# Substitutions in a minibinder against aspartyl-tRNA amidotransferase

The target is an aspartyl-tRNA amidotransferase from the bacterial candidate phyla, possibly a single domain of the protein.

Target sequence: MQKQRHTNNITPSPMTLQEQLQADMITAMKAKDAERVRVLRNAMSALKNVQIEKGDAFTDDDALASVASQVKQLKDAMTDFQAGGRDDLVAQNMADVAILEAYLPEQLADDVLEKIVAETLTEVGATSPQDMGKAMGAVMKKVQGQADGTRVKDAVMKHLQ

Starting binder sequence: MSRRERRRQRRELYRQVKRMRAEGKSSLNGMFAELIRRHPNYPIKEMARDFVRDVKEIERERQ

This is the structural model for those sequences.
Amino acid sequence: MQKQRHTNNITPSPMTLQEQLQADMITAMKAKDAERVRVLRNAMSALKNVQIEKGDAFTDDDALASVASQVKQLKDAMTDFQAGGRDDLVAQNMADVAILEAYLPEQLADDVLEKIVAETLTEVGATSPQDMGKAMGAVMKKVQGQADGTRVKDAVMKHLQ
Amino acid sequence: MSRRERRRQRRELYRQVKRMRAEGKSSLNGMFAELIRRHPNYPIKEMARDFVRDVKEIERERQ
Repeated sequence: MQKQRHTNNITPSPMTLQEQLQADMITAMKAKDAERVRVLRNAMSALKNVQIEKGDAFTDDDALASVASQVKQLKDAMTDFQAGGRDDLVAQNMADVAILEAYLPEQLADDVLEKIVAETLTEVGATSPQDMGKAMGAVMKKVQGQADGTRVKDAVMKHLQ
Repeated sequence: MSRRERRRQRRELYRQVKRMRAEGKSSLNGMFAELIRRHPNYPIKEMARDFVRDVKEIERERQ
């Protein structure tokens, strides 16, 4: 197979998230990074459960949602561990979150999200709660997964008050 | 990485944590994410342990 002909004529599809996680786990194993291997193996196990449930309907968006859900669960547990004085478990989960967040779209800081919301509401002329649907549609398009719908809704409602 | 270089990185981390906490602009996860970007050769689990310890020490100093 000629490398140049294949490369020049077709933009390769990006690797799936599942493929990325597996490749990085293998790299971590070769580097003897046991903690990264543990985190990635657990993430892949959770992804496989979703894949089994959905069968042929499984998409890369489902894989992304699975990783995002695991990050949220880790962050929620950190709050409980902090309240319980379990600094060791806080640090463990913080490290796990850092590893997994690398696979998610970078999430907007609160101040950046607020600026996008304010600008977008001005652009579309949304000024009251009755404009919520128009505002939500426009802002969600702008943020493209870098803020979840709950964050966007809360920020938009704050501005439309 | 040598042991002396690791000790230097450890002291630099503490200073940055103290500065970031005094500024009060980021969540703990946000601060840690920034520290990862600043210290790509610092092992993540070790940095997380050091970070949590530093935050606790800085909070004790404020009391």

All structures here are computed models of the binder with its target, and the binding outcomes are predictions drawn from them, not measurements.

## Variant 1: Phe51Trp

Relative to the starting design, Phe51Trp is likely to be detrimental to binding. Phe51, in the binder's third helix, rests against target Met94, a common pairing of an aromatic ring with a flexible, sulfur-containing side chain. With tryptophan there, the binder cannot be placed reliably on the target, so its new contacts are unknown. The larger indole may need more room than this spot offers. The starting design remains the current lead.

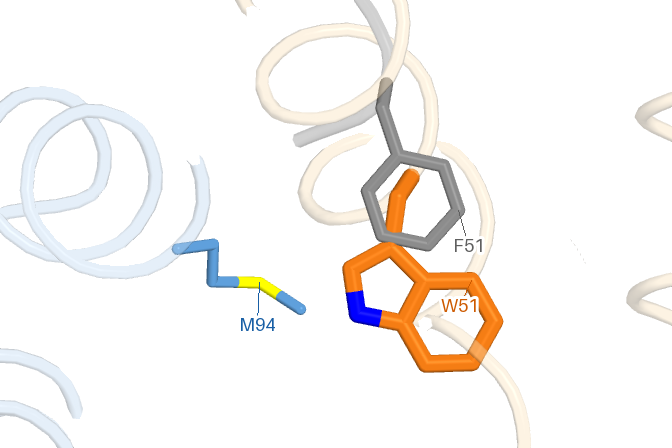
Phe51Trp beside target Met94, with the old side chain in gray, the new one in orange and target residues in blue. Only one of the repeated predictions is pictured each time, with dashes for its possible hydrogen bonds; the discussion ignores those that don't recur across predictions.

## Variant 2: Leu28Val

If the binder acquires Leu28Val, the complex is predicted to be less stable. Leu28 lies in the second helix and only grazes target Gln82 and Met94. The valine variant has no dependable binding arrangement, and such light contacts do little to explain the loss. Valine is shorter and less comfortable in a helix, so it may disturb the binder's own structure. Leu28 stays.

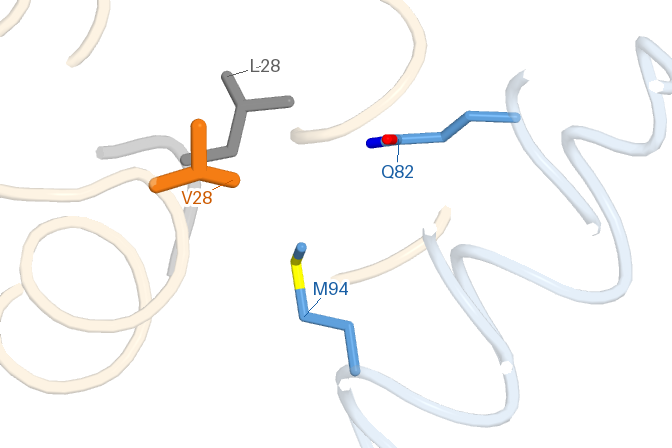
Leu28Val with target Gln82 and Met94.

## Variant 3: Ala48Leu

With Ala48Leu, the binder is likely much looser than the current lead. Ala48, in the third helix, sits against target Ala91 and Ala95, which lie one helical turn apart. Methyl groups meeting in this way let two helices approach closely. The leucine variant finds no clear position on the target, plausibly because the extra bulk holds the helices apart. It is not kept.

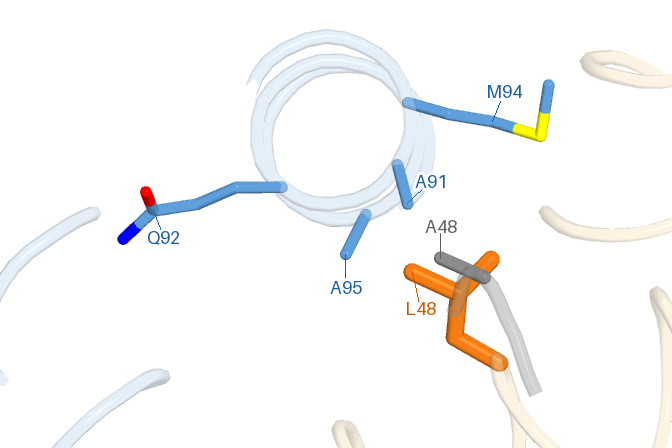
Ala48Leu with target Ala91, Gln92, Met94 and Ala95.

## Variant 4: Ala48Glu

If Ala48Glu is applied, predicted binding drops sharply. The snug fit of binder Ala48 against target Ala91 and Ala95 gives way to an uncertain complex. Glutamate brings both length and a negative charge to a close, nonpolar contact. Burying a carboxylate is costly, but the result with uncharged leucine suggests that size could be enough. The current lead is unchanged.

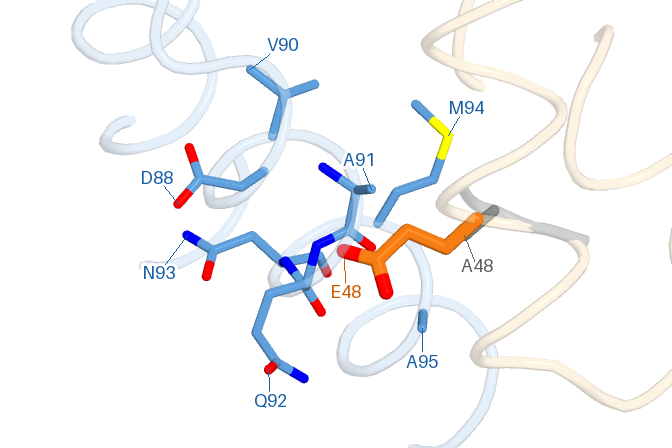
Ala48Glu laid onto the earlier design's pose, with target Asp88 and the stretch from Val90 to Ala95.

## Variant 5: Ile44Met and Phe51Trp

The binder bearing Ile44Met and Phe51Trp is expected to engage the target far less tightly than the current lead. In the binder's third helix, Ile44 touches target Ala95 and Phe51 touches target Met94; with both replaced, the model settles on no convincing arrangement. The loss exceeds that from Phe51Trp alone, suggesting that methionine adds a cost in this combination, perhaps by exchanging a compact, branched side chain for a flexible one. Neither substitution is retained.

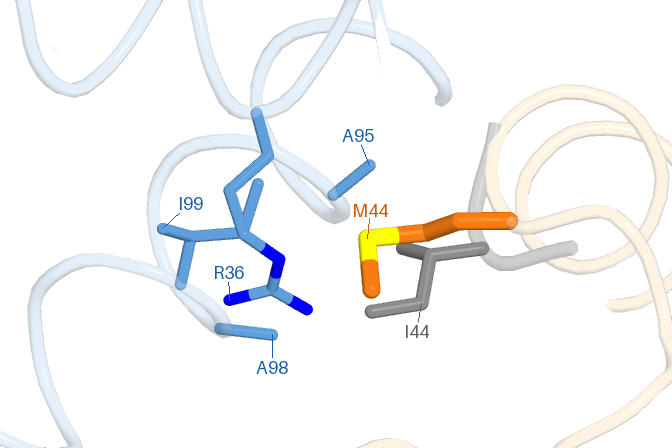
Ile44Met with target Arg36, Ala95, Ala98 and Ile99.

## Variant 6: Ile44Val

The Ile44Val variant is predicted to bind less strongly than the current lead. Valine keeps the branching of binder Ile44 but is one carbon shorter, and the contact with target Ala95 can no longer be traced because the binder's placement is unresolved. Together with the methionine result, this hints that both the reach and the shape of isoleucine matter. Ile44 stays.

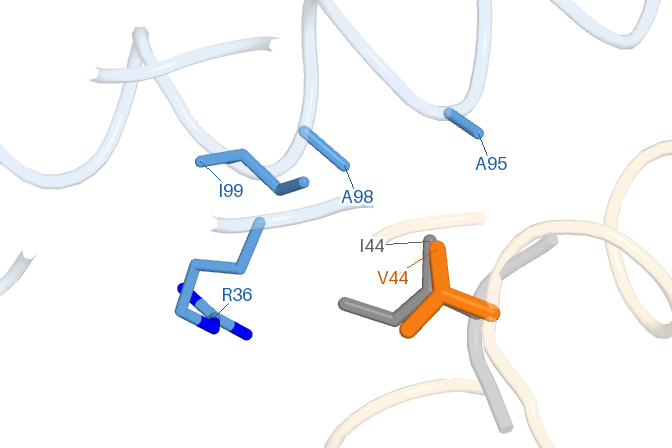
Ile44Val with target Arg36, Ala95, Ala98 and Ile99.

## Variant 7: Phe51Leu

Phe51Leu is likely to benefit binding relative to the current lead. Binder Leu51 lies against target Met94, as the phenylalanine did, while the surrounding interface shifts. Binder Asn29 gains a contact with target Met78, and binder Lys56 now nestles against target Asp87, its salt-bridge partner in the starting design. Binder Ile44 and Ala48 both lose their contact with target Ala95.

Leucine ranks above phenylalanine and tryptophan below it, so a smaller hydrophobic side chain may let the binder settle more comfortably around Met94. This variant becomes the current lead.

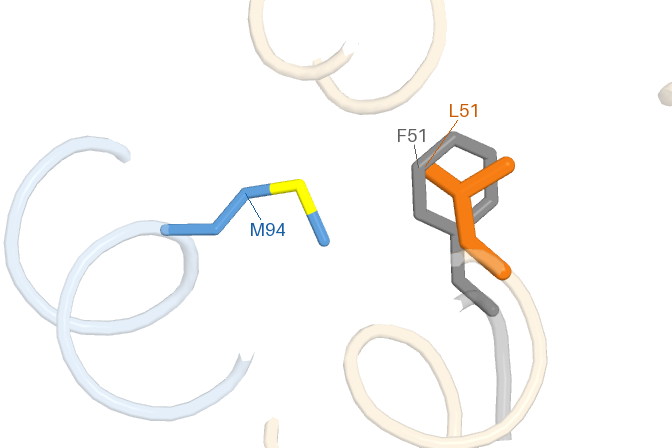
Phe51Leu beside target Met94.

## Variant 8: Ala48Phe

With Ala48Phe added, the modeled complex is far less stable. In the current lead, binder Ala48 rests on target Ala91, whereas the phenylalanine variant cannot be positioned with any certainty. Shrinking binder residue 51, one turn away, apparently has not opened enough space for a ring at 48. The substitution is dropped.

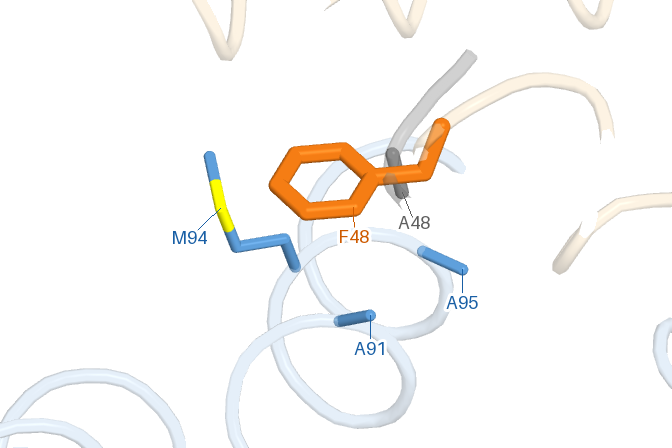
Ala48Phe with target Ala91, Met94 and Ala95.

## Variant 9: Leu28Asn and Asn29Ser

Leu28Asn with Asn29Ser gives a binder that is likely much looser than the current lead. In the second helix, Leu28 brushes target Met78, Gln82, Val90 and Met94, while Asn29 lies against target Met78. The variant has no well-defined binding mode. Losing a hydrophobic side chain at 28 and shortening residue 29 could each weaken the fit to this largely nonpolar surface, but their effects cannot be separated here. Neither is carried forward.

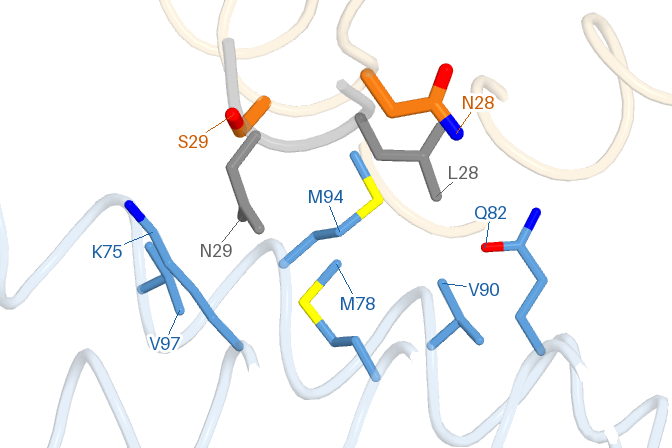
Leu28Asn and Asn29Ser with target Lys75, Met78, Gln82, Val90, Met94 and Val97.

## Variant 10: Ala48Val and Leu51Gln

Applying Ala48Val and Leu51Gln lowers predicted binding substantially. Binder Ala48 and Leu51 meet target Ala91 and Met94, respectively, and after the change the model gives no trustworthy picture of either contact. Valine adds bulk next to the backbone, while glutamine puts a polar amide against methionine. Either could be responsible, and the current lead stands.

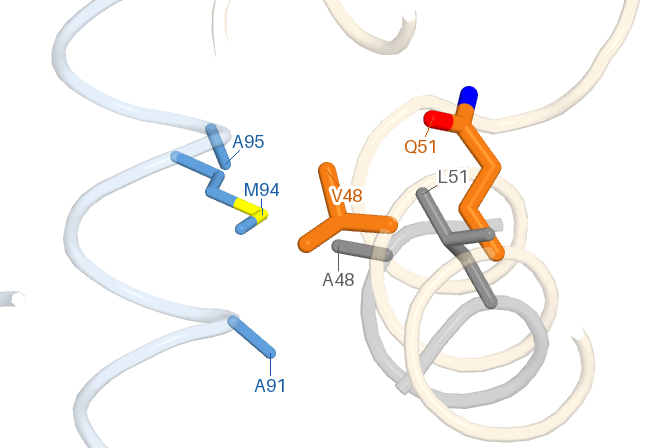
Ala48Val and Leu51Gln with target Ala91, Met94 and Ala95.

## Variant 11: Ala48Met and Val52Met

The binder carrying Ala48Met and Val52Met is predicted to hold the target far less tightly than the current lead. Binder Ala48 and Val52, on successive turns of the third helix, flank target Ala91, and Val52 also touches target Asp87. With methionine at both positions, the binder's location becomes uncertain. Crowding at 48 would fit the earlier results, so little can be concluded about Val52Met itself. Both substitutions are discarded.

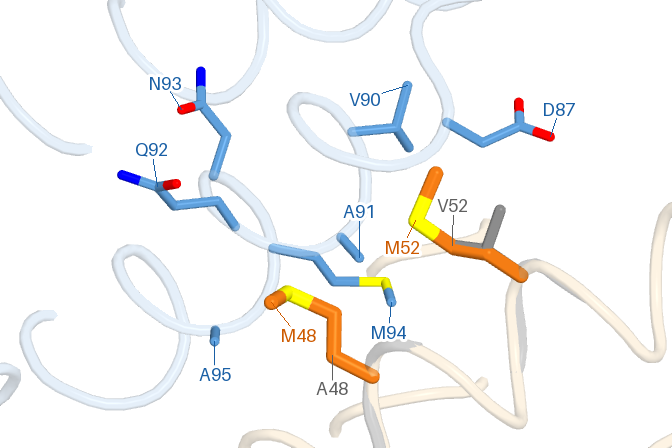
Ala48Met and Val52Met laid onto the earlier design's pose, with target Asp87 and the stretch from Val90 to Ala95.

## Variant 12: Asn29Leu and His39Asn

The variant with Asn29Leu and His39Asn is expected to engage the target more strongly than the current lead. Binder Asn29 touches target Met78; Leu29 keeps that contact and also reaches target Lys75 and Val97. Leucine suits a patch formed by methionine, valine and the hydrocarbon portion of a lysine side chain. Binder residue 39 is in a loop and makes no persistent target contact as either histidine or asparagine.

The contacts point to Leu29 as the likelier source of the gain, but neither substitution is tested alone, and an indirect effect of the loop remains possible. Both enter the current lead.

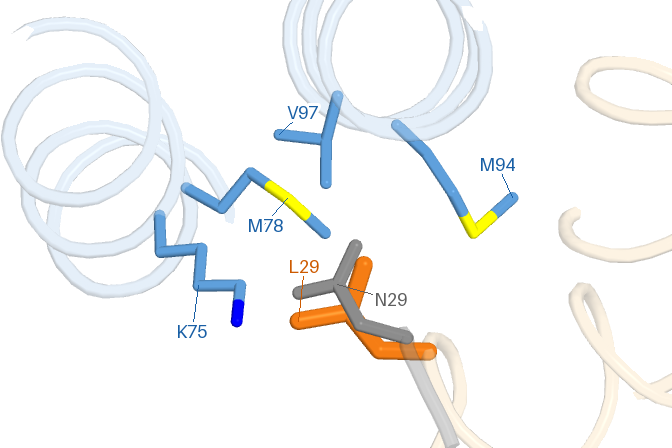
Asn29Leu with target Lys75, Met78, Met94 and Val97.

## Variant 13: Lys45Ser

Relative to the current lead, Lys45Ser is likely to help binding. Lys45, in the binder's third helix, lies against target Glu35 and forms a salt bridge with it. Serine gives up that bridge and only skims target Glu35 and Ala95, while binder Ala48 regains its contact with target Ala95.

An exposed salt bridge often contributes little, because both charges already interact well with water and the lysine must give up mobility. Removing the long side chain may let the binder's helix seat more closely on the target's alanines. The variant becomes the current lead.

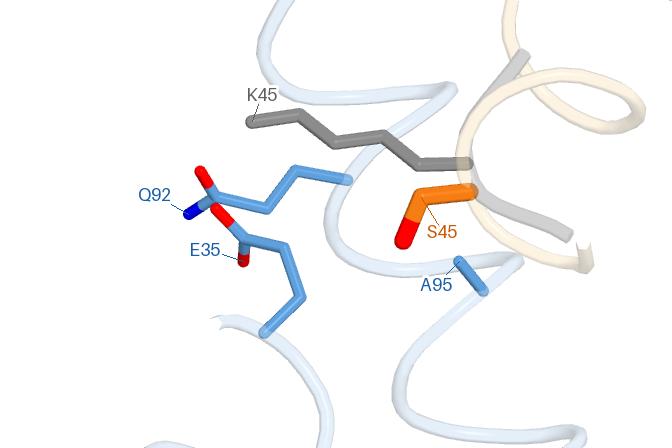
Lys45Ser with target Glu35, Gln92 and Ala95.

## Variant 14: Leu28Phe and Ala48Asp

Should the binder acquire Leu28Phe and Ala48Asp, the complex is expected to be much less stable. Binder Leu28 lightly touches target Gln82, Val90 and Met94, and binder Ala48 fits against target Ala91 and Ala95. No reliable arrangement emerges for the variant. Aspartate, larger than alanine and charged, is a plausible cause given the other results at 48, leaving the effect of Phe28 unknown. Neither substitution is kept.

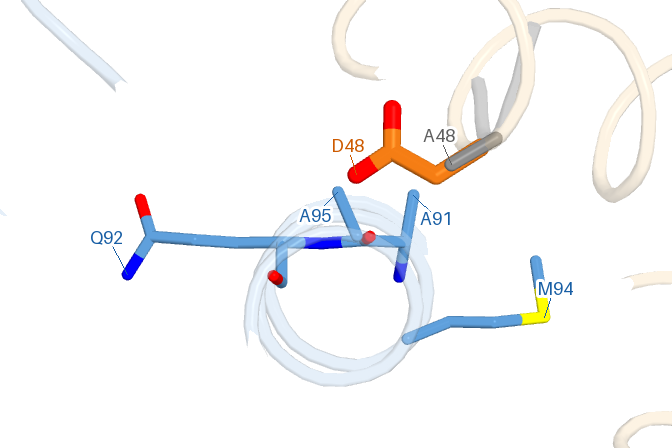
Ala48Asp laid onto the earlier design's pose, with target Ala91, Gln92, Met94 and Ala95.

## Variant 15: Ala48Val

Ala48Val on its own leaves the binder likely far looser than the current lead. Where binder Ala48 meets target Ala91 and Ala95, valine yields no clear complex. Even this modest, nonpolar enlargement appears to be too much, probably because the branch sits right where the helices come together. Ala48 stays.

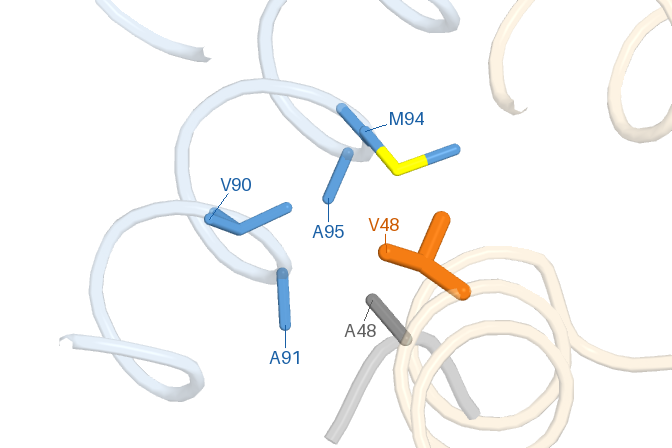
Ala48Val with target Val90, Ala91, Met94 and Ala95.

## Variant 16: Leu28Asn

If Leu28Asn alone is applied, predicted binding falls steeply. Binder Leu28 has glancing contacts with target Gln82, Val90 and Met94, of which Asn28 retains only the one with Met94. These small changes do not fully explain so large a loss. Asparagine, like valine, is a poorer helix former than leucine and offers less nonpolar surface, so Leu28 may support the second helix or shield the edge of the interface. The substitution is not kept.

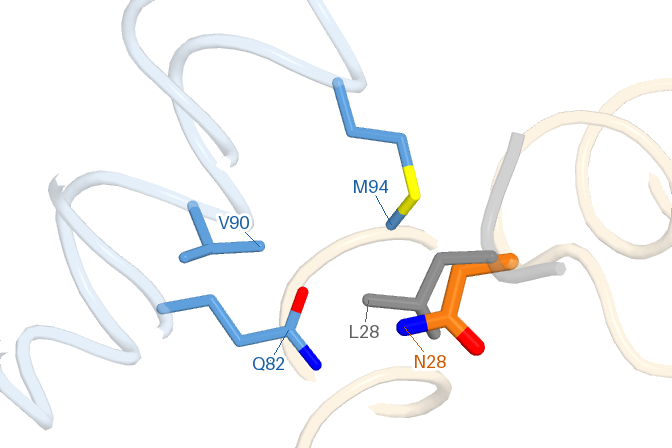
Leu28Asn with target Gln82, Val90 and Met94.

## The final design and what the target favors

The best design overall is variant 13, which carries Asn29Leu, His39Asn, Lys45Ser and Phe51Leu. It is predicted to bind far better than the starting design, and its interface is modeled with confidence.

Final binder sequence: MSRRERRRQRRELYRQVKRMRAEGKSSLLGMFAELIRRNPNYPISEMARDLVRDVKEIERERQ

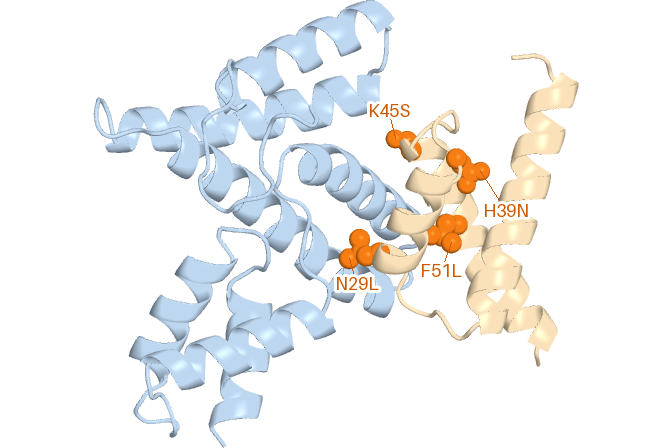
The whole final complex, with the target in pale blue, the binder in pale orange and the side chains that differ from the start as orange spheres.

The predictions favor a close, mostly nonpolar fit along the target helix running from Asp87 to Ala98. Binder position 48, facing target Ala91 and Ala95, is best left as alanine: every variant with a larger residue there, nonpolar or charged, is predicted to bind much worse. Nearby, the models prefer leucine to an aromatic ring at binder position 51, against target Met94, and isoleucine to valine at 44, against target Ala95.

On the binder's second helix, the favored design presents Leu29 to target Lys75, Met78 and Val97, although that leucine is only tested together with Asn39. Leu28 is worth keeping despite its light contacts, with valine and asparagine both disfavored. Binder Phe32 covers target Met94, Ala95 and Ala98, Arg49 touches target Ala91, Val52 meets target Asp87 and Ala91, and Lys56 forms a salt bridge with target Asp87. No variant isolates these residues, so their roles rest on the modeled contacts.

At binder position 45, the predictions favor a small serine over lysine, even at the price of the salt bridge with target Glu35. Overall, they favor moderately sized hydrophobic side chains against the target's methionines, and argue against added bulk or charge where the binder crosses Ala91 and Ala95.